Biochemist: The target is the UPF0102 protein SAMN05192585_1197 from Eubacteriales, and the binder is a nanobody, each numbered sequentially.

Target sequence: MRETGNKGEGYAAEYLKNNGYNTLARNYSSRYGEVDIIASKDEFIVFVEVKTRNSRCAYSPREAVDIAKMRKITKTALCYLQEHPSTLQPRFDVIEIVTKANEPFSVLSCDHIINAFDSVL

Starting nanobody: QVQLVESGGGLVQAGGSLRLSCAASRRTSSRYTMAWFRQAPGKEREFVAKIISLLDSKTYGDSVKGRFTISRDNAEYLVYLQMDSLKPEDTAVYYCAAGNPFYTLDTAEQAEYWGQGTQVTVSS

Backbone model:
Amino acid sequence: MRETGNKGEGYAAEYLKNNGYNTLARNYSSRYGEVDIIASKDEFIVFVEVKTRNSRCAYSPREAVDIAKMRKITKTALCYLQEHPSTLQPRFDVIEIVTKANEPFSVLSCDHIINAFDSVL
Amino acid sequence: QVQLVESGGGLVQAGGSLRLSCAASRRTSSRYTMAWFRQAPGKEREFVAKIISLLDSKTYGDSVKGRFTISRDNAEYLVYLQMDSLKPEDTAVYYCAAGNPFYTLDTAEQAEYWGQGTQVTVSS
């Protein structure tokens, strides 16, 4: 789980870089929670949650980030922006990575959900 | 739009205390960073204190740390500035300001809304 999640996050970071994002921080923590990747592109500063699961999970319902998690991510984003002021518009994305079951790390899909949720202020 | 009205200014002797209030026309909680700025004659508006309600985070300018306290009421329509150990150099017009919580609001240019100000005069 932890090793697969770390590799999924690394994959997501490379995916974002290949799609024109400039990585600003990884695993940024606050007293409220953590944001997996913080990146910028065009007029946006983007706070990214990375979700990694293997295909052996029979069927997970599409898991939205719940309200409590959204609020933690929002609070952590505010902490980041107090320390690193920006005029860019905040955006909250999700990257979902599905890996092959029973293999060390093999990506079946990578879905970048732009503007996956609004800030929970 | 939010409207801001300051009150509580006046004349006070050095070493004294004063509490300023800022009344907002709507709840300020998650929508705004609330701040106090001040302007002495011939000077630029100077950051005094801010509160980010969602984080319950308070920040103070260096010249007022340990003497001033920013706070808010539970209903989140009022923001206070408790000013203790006042000095003549605290003499200024004090302004309440509100800005987007995703900006720092450390400079006057970052404020979206301003009150009209309240005069504080500290006599020696």

Structural biologist: All structures and binding effects here are computed from models of the complex, not measured.

Biochemist: What happens with S53E in CDR2 and G99R in CDR3?

Structural biologist: Together they are predicted to improve binding greatly, and the double mutant becomes the baseline. Neither position touches the target steadily, before or after. Elsewhere, binder Pro101 gains packing on target Leu78 and a backbone hydrogen bond to Gln82. Binder Ser30 and Lys50 lose hydrogen bonds to the target's Leu121 backbone and Gln82, respectively, and binder Leu54 leaves Lys75. The loops may settle differently, but the contacts don't explain so large a gain, and neither mutation can be credited alone.

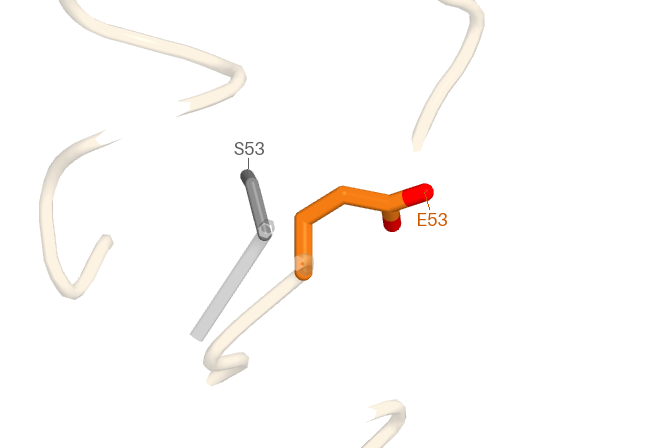
The S53E site, with no target residue near enough to draw; close-ups show old side chains in gray, new ones in orange and target residues in blue. Each close-up shows one of several predicted models, with close polar atoms joined by dashes; the discussion ignores those that don't recur across predictions.

Biochemist: What about F102E, in CDR3?

Structural biologist: It is expected to reduce affinity, so Phe102 stays. Its ring lies against target Leu78, Leu81, Pro90, Phe92, Ser119 and Leu121, a mostly hydrophobic patch. Glutamate keeps only Leu78 and Pro90. Binder Tyr103 gains a backbone hydrogen bond to target Gln82, but that apparently cannot offset the lost packing and a charge among nonpolar groups.

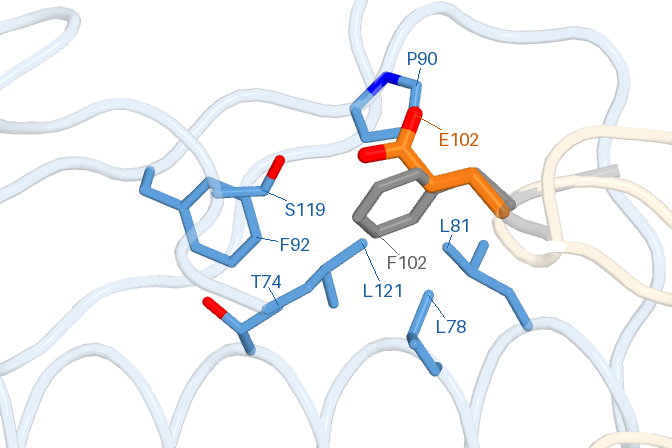
F102E with target Leu78, Leu81, Pro90, Phe92 and Leu121.

Biochemist: How does L55Y in CDR2 fare?

Structural biologist: It is predicted to impair binding severely, and the baseline stands. Binder Leu55 packs against target Tyr32 and the helix residues Leu78 and Cys79, while its backbone hydrogen-bonds to target Arg31 and Tyr32. With tyrosine, the nanobody has no reliable placement, so I can't describe new contacts. The ring may be too bulky between that loop and helix.

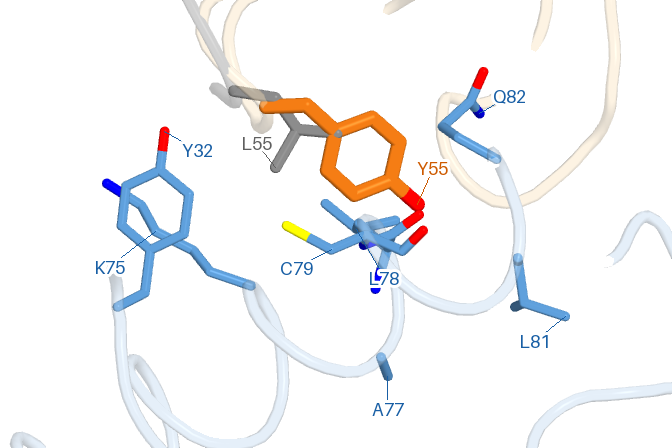
L55Y, laid onto the baseline's pose, with target Tyr32, Leu78 and Cys79.

Biochemist: And I52L with L55F, both in CDR2?

Structural biologist: A large reduction in affinity is expected, so neither is kept. Binder Ile52 rests against target Gln82 in the baseline, but the variant's position is too uncertain to follow either residue. Phenylalanine, like tyrosine, may fit Leu55's space poorly, though this step can't separate the two mutations.

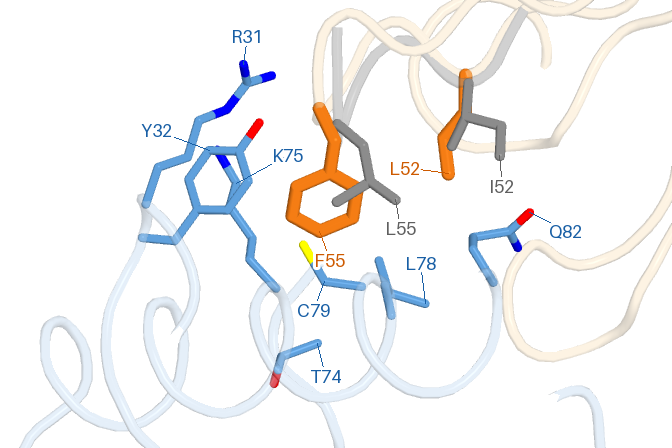
I52L and L55F, laid onto the baseline's pose, with target Tyr32, Leu78, Cys79 and Gln82.

Biochemist: What does L55D do?

Structural biologist: The prediction is badly impaired binding, and Leu55 stays. Again, no dependable arrangement emerges. Aspartate is small, so bulk can't be the whole story: its charge would probably be costly to bury against target Tyr32, Leu78 and Cys79. The three substitutions suggest a site that needs both leucine's shape and its nonpolar character.

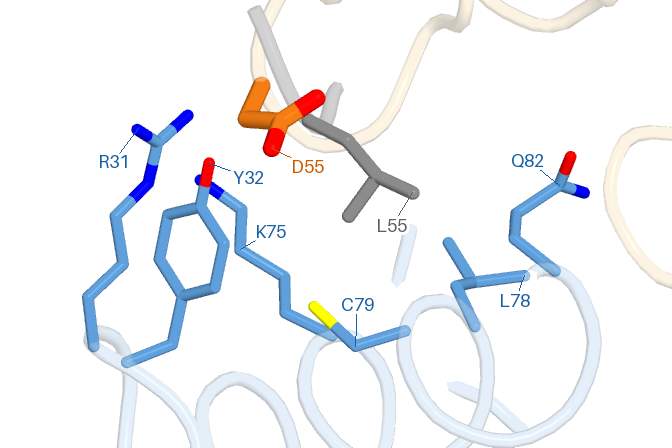
L55D, laid onto the baseline's pose, with target Arg31, Tyr32, Leu78 and Cys79.

Biochemist: Next is F102L with Y103S, in CDR3.

Structural biologist: That pair is expected to reduce affinity sharply and is dropped. It removes the Phe102 ring from the hydrophobic patch and the Tyr103 ring from target Thr87, and the complex can't be modelled with confidence. Smaller side chains plausibly cover too little surface, but I can't apportion the loss.

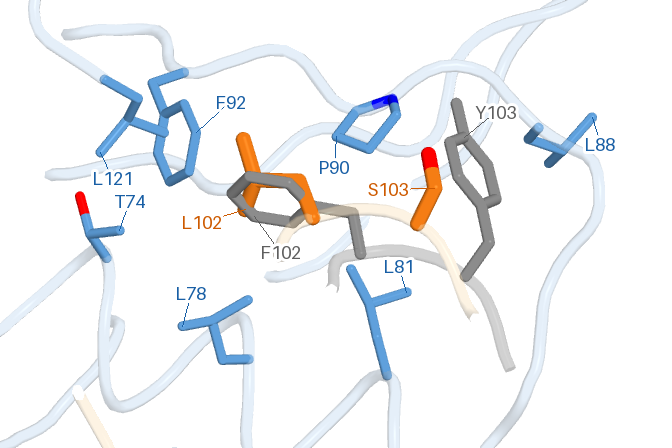
F102L and Y103S with target Leu78, Leu81, Leu88, Pro90 and Phe92.

Biochemist: What about Y103T by itself?

Structural biologist: It is predicted to impair binding greatly, leaving the baseline as it is. Tyrosine packs against Thr87 in a target loop, whereas threonine only grazes target Gln82. It seems unable to stand in for the long, flat ring.

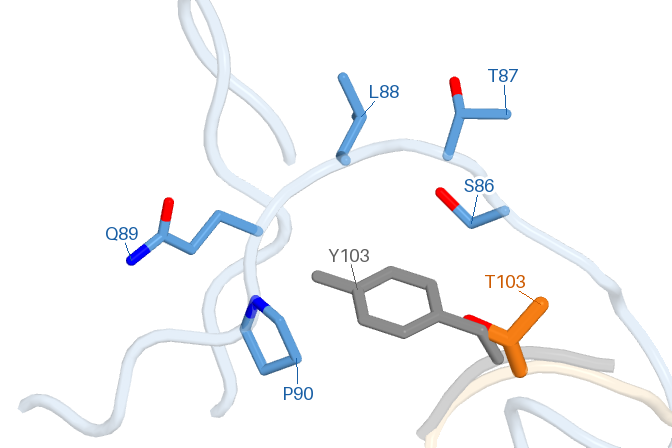
Y103T beside the target stretch from Ser86 to Pro90.

Biochemist: How about the binder's R31E, in CDR1, with F102Y?

Structural biologist: Predicted affinity is essentially unchanged, and the pair isn't carried forward. Binder Arg31 only brushes target Leu121, while Glu31 packs against it. Tyr102 keeps most of phenylalanine's contacts and adds a hydrogen bond to target Ser119, but loses Leu121. Binder Tyr103 also gains a hydrogen bond to the target's Leu88 backbone. The patch seems to accept another aromatic ring, although the two mutations could be offsetting each other.

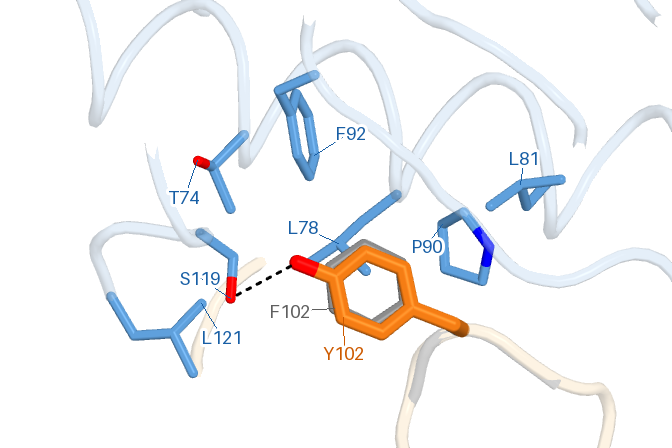
F102Y with target Leu78, Leu81, Pro90, Phe92, Ser119 and Leu121.

Biochemist: What comes of K50Q, in CDR2?

Structural biologist: Affinity is expected to be much reduced, so Lys50 remains. In the baseline the lysine makes only marginal contact with target Gln82, yet with glutamine there is no trustworthy binding position. So light a contact doesn't explain the result.

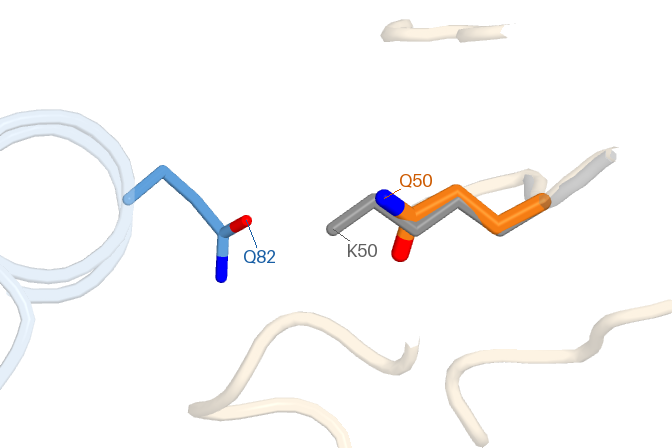
K50Q, laid onto the baseline's pose, with target Gln82.

Biochemist: And K50W?

Structural biologist: This is also predicted to impair binding severely and is set aside. The nanobody's placement is again unresolved. Glutamine and tryptophan differ greatly in size, but both remove a positive charge and a flexible chain. Those might matter near target Gln82 or in supporting the nanobody's own loops.

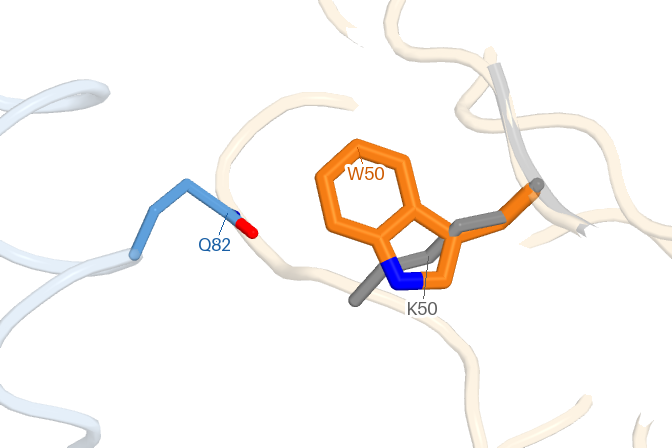
K50W, laid onto the baseline's pose, with target Gln82.

Biochemist: What does Y103G give in CDR3?

Structural biologist: A steep reduction in expected affinity, so the baseline holds. Glycine gives up the packing on target Thr87 and scarcely reaches Gln82. Binder Arg31 now packs against target Leu121, and binder Leu55 against Lys75, but these apparently don't replace the ring. Glycine may also loosen the loop.

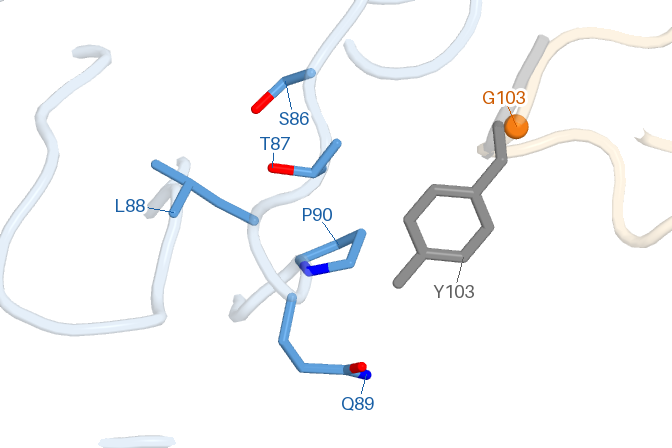
Y103G with target Ser86, Thr87, Leu88, Gln89 and Pro90.

Biochemist: What about the binder's R31S, in CDR1?

Structural biologist: It is predicted to improve binding and joins the baseline. Serine packs against target Leu121, which arginine hardly touched. Binder Pro101 gains contact with Leu121 too, and binder Tyr103 hydrogen-bonds to the target's Leu88 backbone. Removing the long arginine may let the loops sit closer. Glu31 made the same Leu121 contact without a net gain, but it came with F102Y.

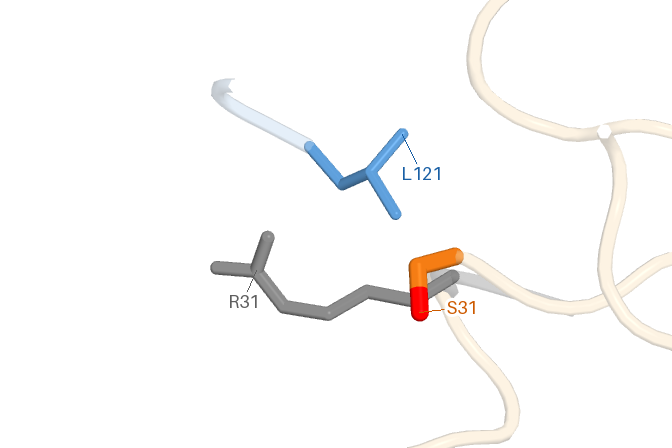
The binder's R31S beside target Leu121.

Biochemist: On that baseline, how does Y103V do?

Structural biologist: It is expected to reduce affinity substantially, and Tyr103 stays. Valine loses both the Thr87 packing and the Leu88 hydrogen bond, merely skimming target Gln82. Binder Thr104 picks up packing on Gln82, while binder Leu54 loses target Leu78. Being hydrophobic evidently isn't enough at position 103.

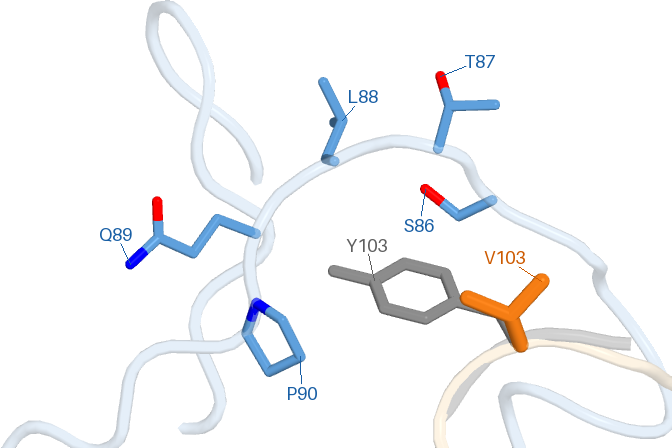
Y103V alongside target residues Ser86 through Pro90.

Biochemist: And Y103R?

Structural biologist: Binding is predicted to be greatly impaired, so it isn't kept. Yet arginine packs against target Thr87 and hydrogen-bonds to the backbone of Ser86, Thr87 and Leu88, so the contacts alone don't account for the loss. Immobilizing a flexible, charged side chain and stripping away its water may cost more than those bonds return. What every replacement here lacks is tyrosine's rigid aromatic ring.

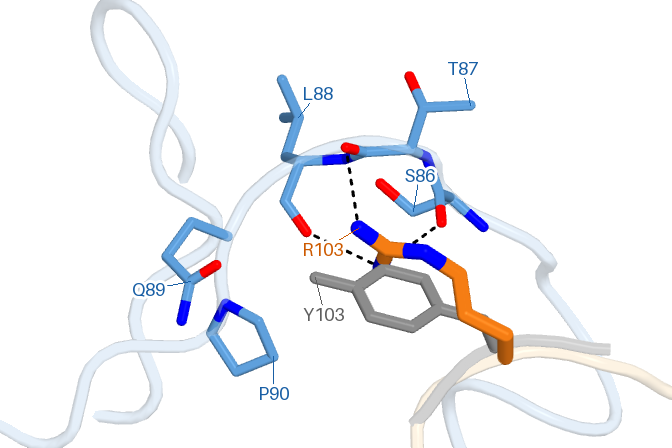
Y103R with target Ser86, Thr87, Leu88, Gln89 and Pro90.

Biochemist: What happens with T104V, in CDR3?

Structural biologist: It is expected to enhance affinity, and it enters the baseline. Threonine packs against target Pro85, and valine keeps that contact while adding Gln82. The two side chains have nearly the same shape, with a methyl replacing the hydroxyl. That probably suits the proline ring and the nonpolar stem of the glutamine.

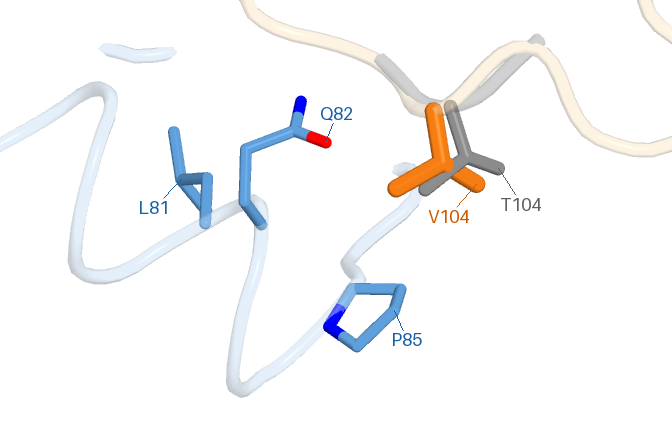
T104V with target Leu81, Gln82 and Pro85.

Biochemist: Which design is best overall?

Structural biologist: The one carrying R31S, S53E, G99R and T104V. It is predicted to improve binding greatly over the starting nanobody, and its interface is modelled with confidence.

Final nanobody: QVQLVESGGGLVQAGGSLRLSCAASRRTSSSYTMAWFRQAPGKEREFVAKIIELLDSKTYGDSVKGRFTISRDNAEYLVYLQMDSLKPEDTAVYYCAARNPFYVLDTAEQAEYWGQGTQVTVSS

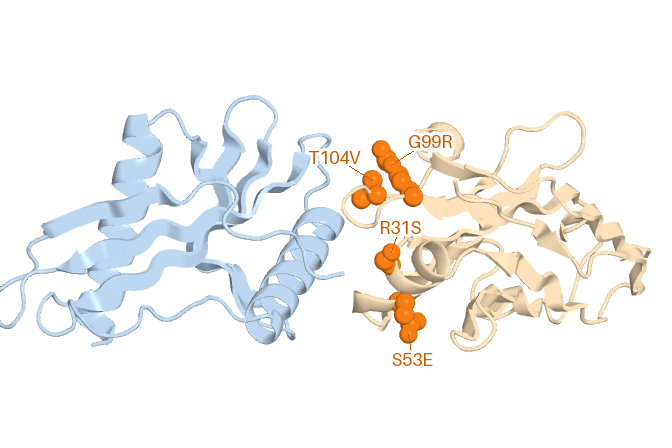
The final complex, with the target in pale blue, the binder in pale orange and the mutated side chains as orange spheres.

Biochemist: So what does this target want from a binder?

Structural biologist: The predictions favor hydrophobic cover from CDR2 and CDR3 around the target helix bearing Leu78 and Gln82. Binder position 102 suits an aromatic ring on the patch around target Leu81, Pro90 and Phe92. Position 103 favors tyrosine against target Thr87 and the Leu88 backbone, and position 55 favors leucine between target Tyr32, Leu78 and Cys79. Binder Leu54 and Pro101, never varied, add packing on target Leu78 and Leu121.

Around that core, the models favor serine at binder position 31 beside target Leu121, and valine at 104 against Gln82 and Pro85. They also favor keeping Lys50, which hydrogen-bonds to target Gln82 in the final design, with Ile52 packed alongside. Glu53 and Arg99 are supported only as a pair, and apparently act indirectly.

On the binder, the predictions argue against a ring or an acid at 55, an acid at 102, glutamine or tryptophan at 50, and small residues or arginine at 103, even when the replacement makes more hydrogen bonds.